# Weighing mutations in a minibinder against a streptococcal MerR regulator

The target is a MerR family transcriptional regulator from Streptococcus.

Target sequence: MSYTIKETSKRTGLTLHTIRHYCDLDLIPSLQRDENNNRIFDEASIHWLYAIKFLRQSQMSLKEIRQFFEKYQYDPTKSSDRKKLLQKAIQVSDEKLQQTIQEHDRLKHELEAYLDNVDCEKNKEI

Starting minibinder sequence: SDLSDEELEEVISFFERAKRAFAANRERLRRSGREGSEEADEAADEAERFIMGQFREARLDLDVLLLEREERRRRRQ

Predicted starting complex, target first:
């Protein structure tokens, strides 16, 4: 789904001027243009604009944001970077999942022990 | 391919500032009394995940980056 700059302005709450300025600074990767050279925005572009908006509201300058992107931005055209990063992300996700399962099992065993103790107390009463 | 110690600190610092930025935006919207903060929180969460995923080391959780920093510190004593 694609959006005009006017629709994008409404979605993000940014002015047309601000959106153009961010585009001119190359802060929105993979930005497309139509046959008349009008900018076309997709959902990813909307998320980029929101992210930049929020970072800016918290005292981060456009210069800082741009310099950081320039130095550290992930290059999706390099398959080795993508594979390695996804492998690490899956590893971290698996570790968090195992911790959650462990806590779930711990709570279940505590409940079972509590219920057995309550049954034991009940059996002691005549 | 690996980040230098100085580069790792730069990335951690940026991500910590970004997380604070998104948290501050949620608090600002909450104080403004706009329609429940759910849409704003969702937009902020999506934006945070999106921007964090655009960097080579940013696809990793900040927790992973902090663990890497501590591991490097242990190797140096």
């Amino acid at each position: 789904m694609s959006y005009t700059i006017k629709e994008t302005s409404k979605r993000t709450g940014l002015t047309l001027h601000t959106i153009r300025h961010y585009c001119d600074l190359d802060l929105i990767p993979s930005l497309q243009r139509d046959e008349n050279n009008n900018r076309i925005f997709d959902e990813a572009s909307i998320h980029w604009l929101y992210a930049i908006k929020f970072l800016r509201q918290s005292q981060m300058s456009l210069k800082e944001i741009r310099q950081f992107f320039e130095k550290y931005q992930y290059d999706p055209t390099k398959s080795s970077d993508r594979k390695k990063l996804l492998q690490k992300a899956i590893q971290v996700s698996d570790e968090k999942l195992q911790q959650t399962i462990q806590e779930h099992d711990r709570l279940k065993h505590e409940l079972e022990a509590y219920l057995d103790n309550v049954d034991c107390e009940k059996n002691k009463e005549i | 391919s690996d980040l230098s110690d100085e580069e790792l600190e730069e990335v951690i610092s940026f991500f910590e500032r970004a997380k604070r930025a998104f948290a501050a935006n949620r608090e600002r919207l909450r104080r403004s009394g706009r329609e429940g903060s759910e849409e704003a929180d969702e937009a902020a969460d999506e934006a945070e995940r999106f921007i964090m995923g655009q960097f080579r080391e940013a696809r990793l959780d900040l927790d992973v980056l902090l663990l890497e920093r501590e591991e490097r510190r242990r190797r140096r004593q």

All structures and binding outcomes here are computed, and none has been measured.

## Round 1: R56Q

Binder R56, in helix 2, rests against target Y74 and D81. Can a shorter, uncharged glutamine do the same job?

The variant is expected to be a weaker binder, so the starting design remains the current lead. The mutant cannot be placed reliably on the target. Arginine's reach, and its positive charge near the acidic target D81, may be what is missing.

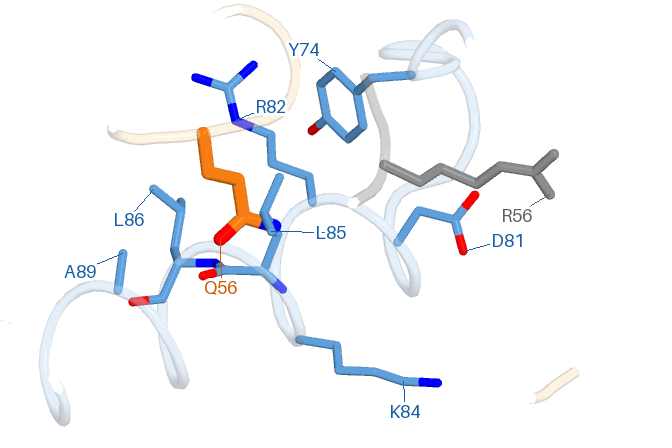
R56Q near target Y74, D81 and L85, with the old side chain in gray, the new one in orange and target residues in blue. Throughout, dashed lines are the polar contacts of just the one model drawn; only those that persist from model to model count as bonds in the text.

## Round 2: A44V

Binder A44, also in helix 2, touches the ring of target F54. What happens when it grows into valine?

The result is a predicted gain, and A44V is carried forward. Valine still meets target F54, probably covering more of the ring with its extra methyl groups. Elsewhere, binder F22 picks up target L55, while binder A43 leaves target Y50.

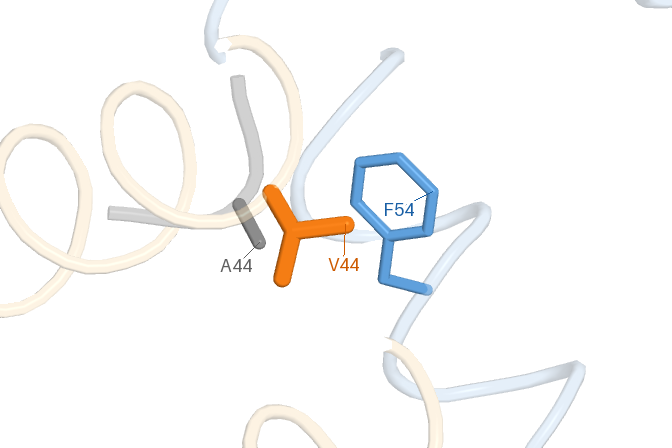
A44V beside target F54.

## Round 3: F22R

In helix 1, binder F22 lies against target A51, F54 and L55. How does arginine fare in its place?

It ranks far worse than the current lead and is dropped. No dependable bound structure emerges. The likely cost is twofold: an aromatic ring is lost, and a charge is placed against three nonpolar side chains.

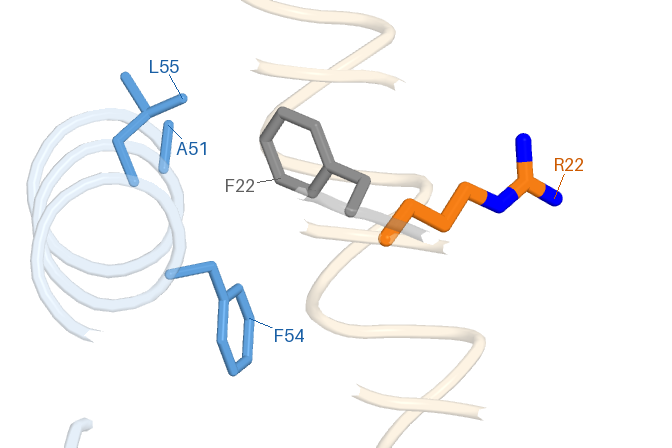
F22R with target A51, F54 and L55.

## Round 4: I51M

Binder I51, in helix 2, contacts target W48, A51 and F69. Does it matter if methionine, similar in size but unbranched, takes over?

The mutation is predicted to stabilize the complex greatly, and it joins A44V in the current lead. Methionine keeps target W48 and A51 but gives up F69, which binder F14 now reaches. A flexible chain may fit this hydrophobic surface better and let its neighbors settle.

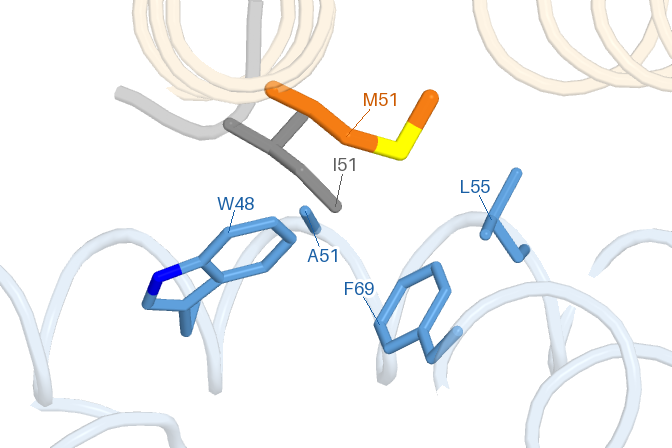
I51M among target W48, A51, L55 and F69.

## Round 5: R75A

Binder R75, in helix 3, has no lasting contact with the target. What does trimming it to alanine do?

The ranking is essentially unchanged, and the mutation is not kept. Alanine makes no steady contact either, which probably explains the tie. A salt bridge between binder D63 and target K96 disappears at no evident cost.

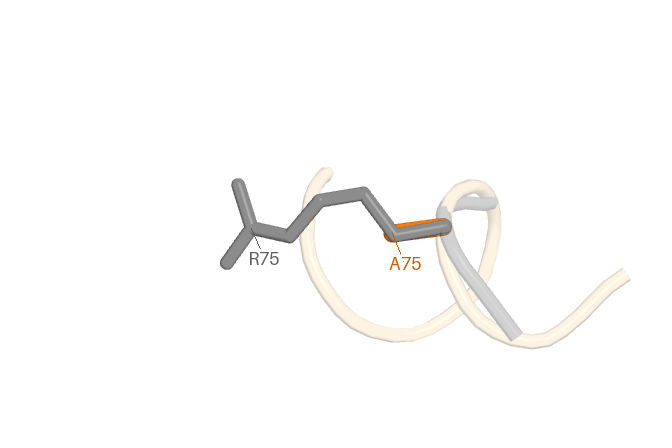
R75A, with no target residue near enough to draw.

## Round 6: R59I

Binder R59, in the loop after helix 2, leans on target L85. Would a hydrophobic isoleucine be a better partner for that leucine?

The variant is inferior by the score, so arginine stays. Isoleucine touches target R82, L85 and L86, and further contacts form elsewhere. However, binder E7 loses its salt bridge to target K71, and binder L60 leaves target Y72. These losses may outweigh the added packing.

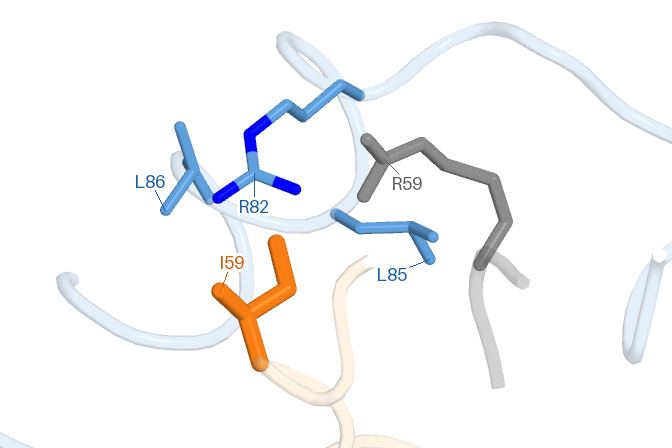
R59I with target R82, L85 and L86.

## Round 7: R59V

What if the same binder arginine, lying against target L85, becomes the smaller valine?

This is a predicted loss too, and the current lead stands. Valine only grazes target L85, and among other shifts the bridge from binder E7 to target K71 breaks again. Both replacements remove a charge and branch close to the backbone, either of which might unsettle this loop.

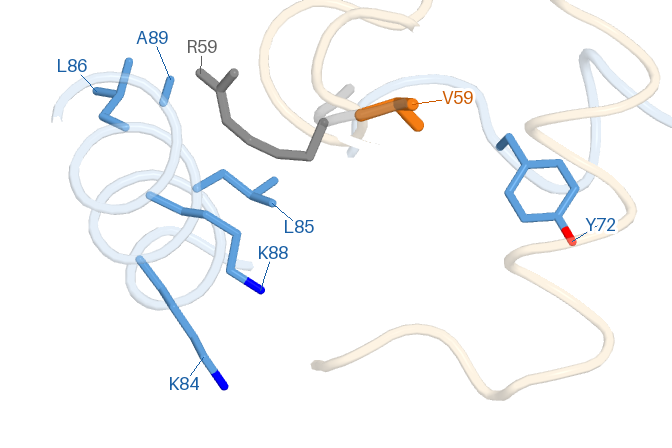
R59V near target Y72, L85 and K88.

## Round 8: A58M

Binder A58, at the end of helix 2, just brushes target Y72. How does the much longer methionine compare?

It ranks worse and is set aside. Methionine does reach target F68, F69 and Y72, but binder F15 loses target F68, and binder F55 loses target W48 and Y72. The new side chain seems to compete for surface that the binder's aromatic rings already cover.

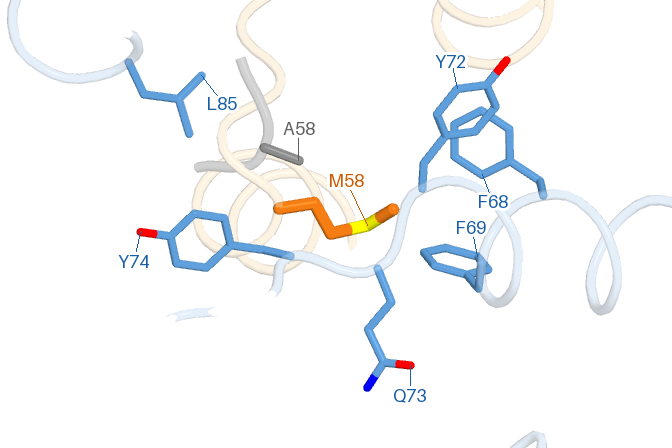
A58M beside target F68, F69 and Y72.

## Round 9: F55Y

Binder F55, in helix 2, sits among target W48, F68, F69 and Y72. Tyrosine adds only a hydroxyl group, so what difference does it make?

It is predicted to destabilize the complex severely, and phenylalanine is retained. The variant's position on the target becomes uncertain. Plausibly, this aromatic pocket offers the hydroxyl neither room nor a hydrogen-bond partner.

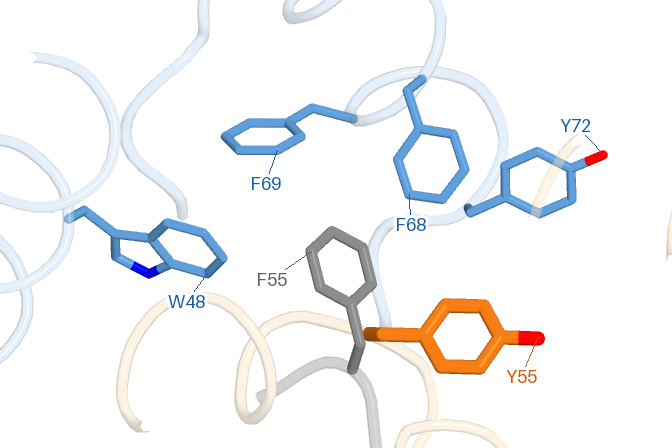
F55Y among target W48, F68, F69 and Y72.

## Round 10: V44M

Binder V44 presses against target F54 from helix 2. Does lengthening it to methionine help or hurt?

The longer version is expected to be a weaker binder, so valine remains. Methionine still touches target F54, but binder F14 loses target F69. Together with round 2, this suggests a preferred size: more bulk than alanine, less length than methionine.

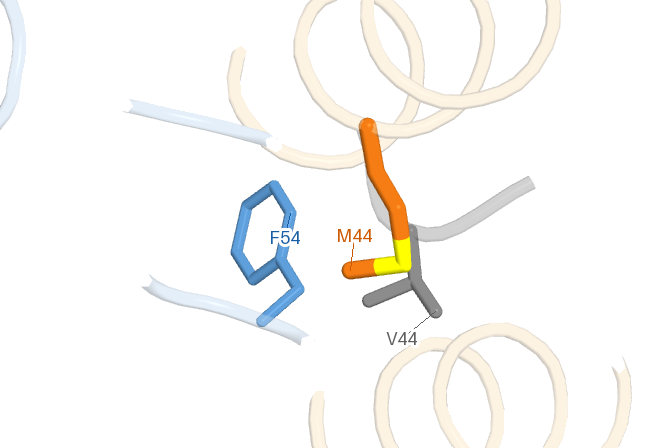
V44M next to target F54.

## Round 11: L60A

Binder L60 reaches from the loop after helix 2 to target Y72. Is alanine enough here?

The predicted loss is large, and leucine stays. Alanine has no steady hold on the target, and new contacts elsewhere, including a backbone hydrogen bond between binder Q54 and target Y74, do not compensate. Leucine's nonpolar bulk probably anchors the loop against the tyrosine ring.

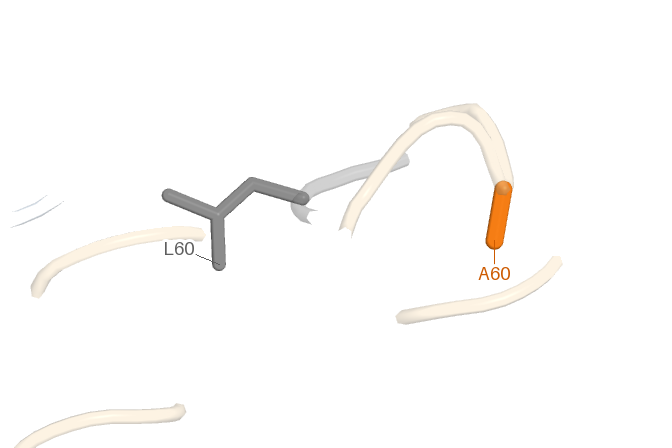
L60A, with no target residue within drawing range.

## Round 12: V11E

Binder V11, in helix 1, contacts target F68 and Y72. With the positively charged target K71 nearby, how does glutamate do?

It is far inferior by the score and is discarded. No trustworthy binding arrangement is found. Burying a carboxylate against two aromatic rings likely costs more than any attraction to the lysine could repay.

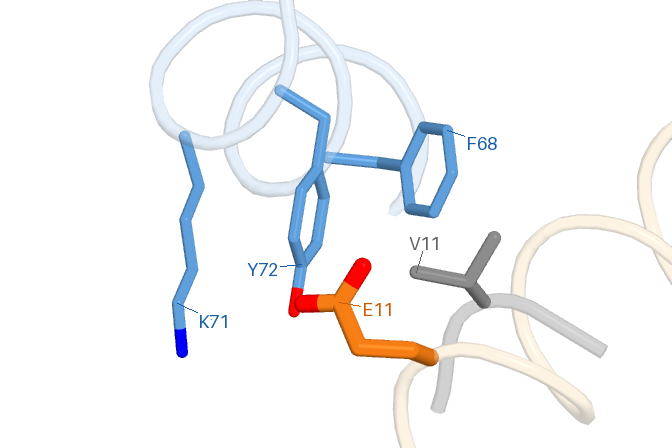
V11E with target F68, K71 and Y72.

## Round 13: E57Q

Binder E57, in helix 2, makes no persistent target contact. What follows when glutamine removes its charge but keeps its shape?

The two designs rank about level, so the current lead is unchanged. Glutamine does not engage the target either, suggesting that this charge matters little to the interface.

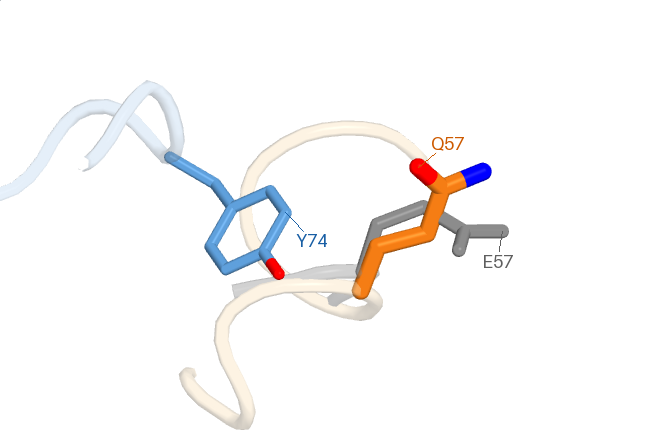
E57Q near target Y74.

## Round 14: V64A

Binder V64, in helix 3, makes only glancing contact with target V92. What comes of shrinking it to alanine?

The variant is superior by the score, and V64A joins A44V/I51M in the current lead. Alanine has no steady target contact, and the salt bridge from binder D63 to target K96 is lost. The contacts do not explain this gain.

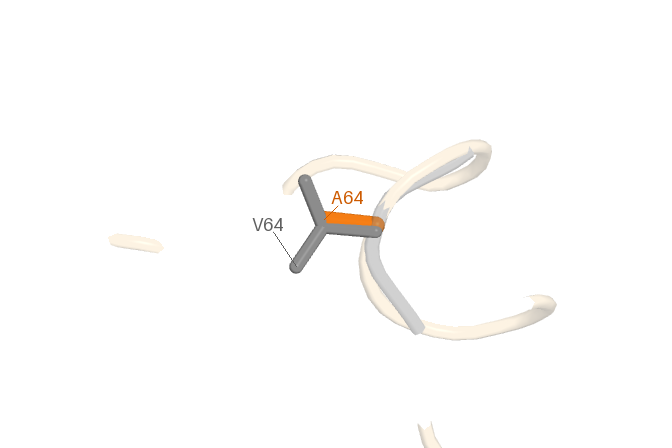
V64A, with no target residue close enough to show.

## Round 15: V44A

Binder V44 still rests on target F54. With I51M and V64A in place, can the original alanine serve again?

The reversal is expected to give a much weaker binder, so valine is kept. Alanine still touches target F54, and binder A43 regains target Y50, but that apparently cannot replace valine's fuller coverage of the ring.

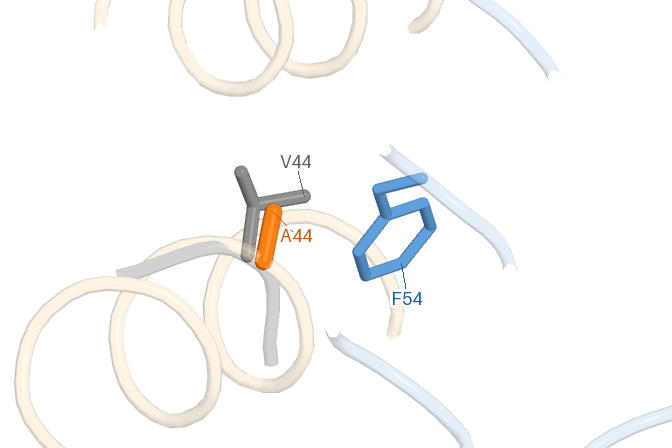
V44A against target F54.

## Round 16: R17I

Binder R17, in helix 1, forms a salt bridge with target E64. How does a nonpolar isoleucine perform there?

It ranks worse, and arginine stays. Isoleucine settles against target M60, and binder R28 gains a hydrogen bond to target Q57, but the salt bridge is gone. The charge pair appears to be worth more than what replaces it.

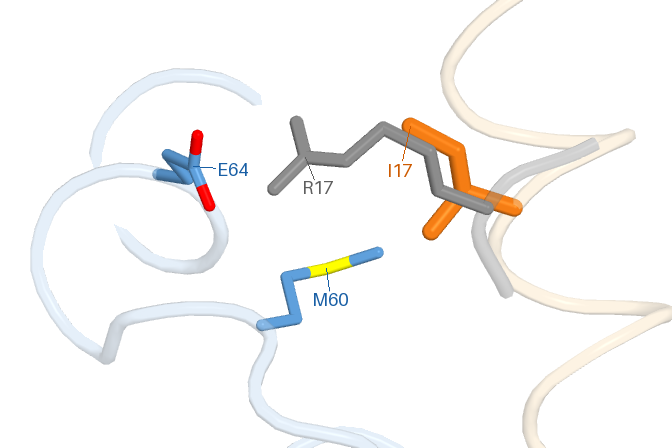
R17I with target M60 and E64.

## The best design and what the target favors

The best design carries A44V/I51M/V64A and is expected to be a much stronger binder than the start.

Its sequence: SDLSDEELEEVISFFERAKRAFAANRERLRRSGREGSEEADEAVDEAERFMMGQFREARLDLDALLLEREERRRRRQ

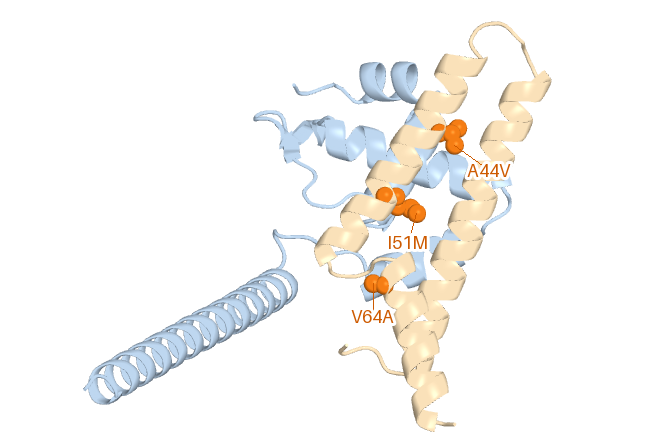
The whole final complex, with the target in pale blue, the binder in pale orange and the side chains of A44V/I51M/V64A as orange spheres.

The predictions favor closely fitted nonpolar side chains over the target's aromatic surface of W48, F54, F68, F69 and Y72. On the binder, that means valine at 11, phenylalanine at 22 and 55, and leucine at 60, since the one replacement tried at each brings a large predicted loss. Shape matters as well: methionine outranks isoleucine at binder position 51, and valine outranks both alanine and methionine at 44. Binder F14, F15, A47 and F50 extend this hydrophobic face, though none is varied here.

Around that core, the predictions favor keeping binder R17 paired with target E64, while binder E7 and E10, both untested, form salt bridges with target K71. Arginine is also preferred at binder positions 56 and 59, although neither is among the best design's steady contacts. Alanine is favored at 58 and 64, and the mutations at 57 and 75 make little difference.

The changes the predictions disfavor most are putting a charge or hydroxyl into the hydrophobic core and cutting binder V44 or L60 down to alanine. They also disfavor mutations that gain new contacts by displacing established packing or salt bridges.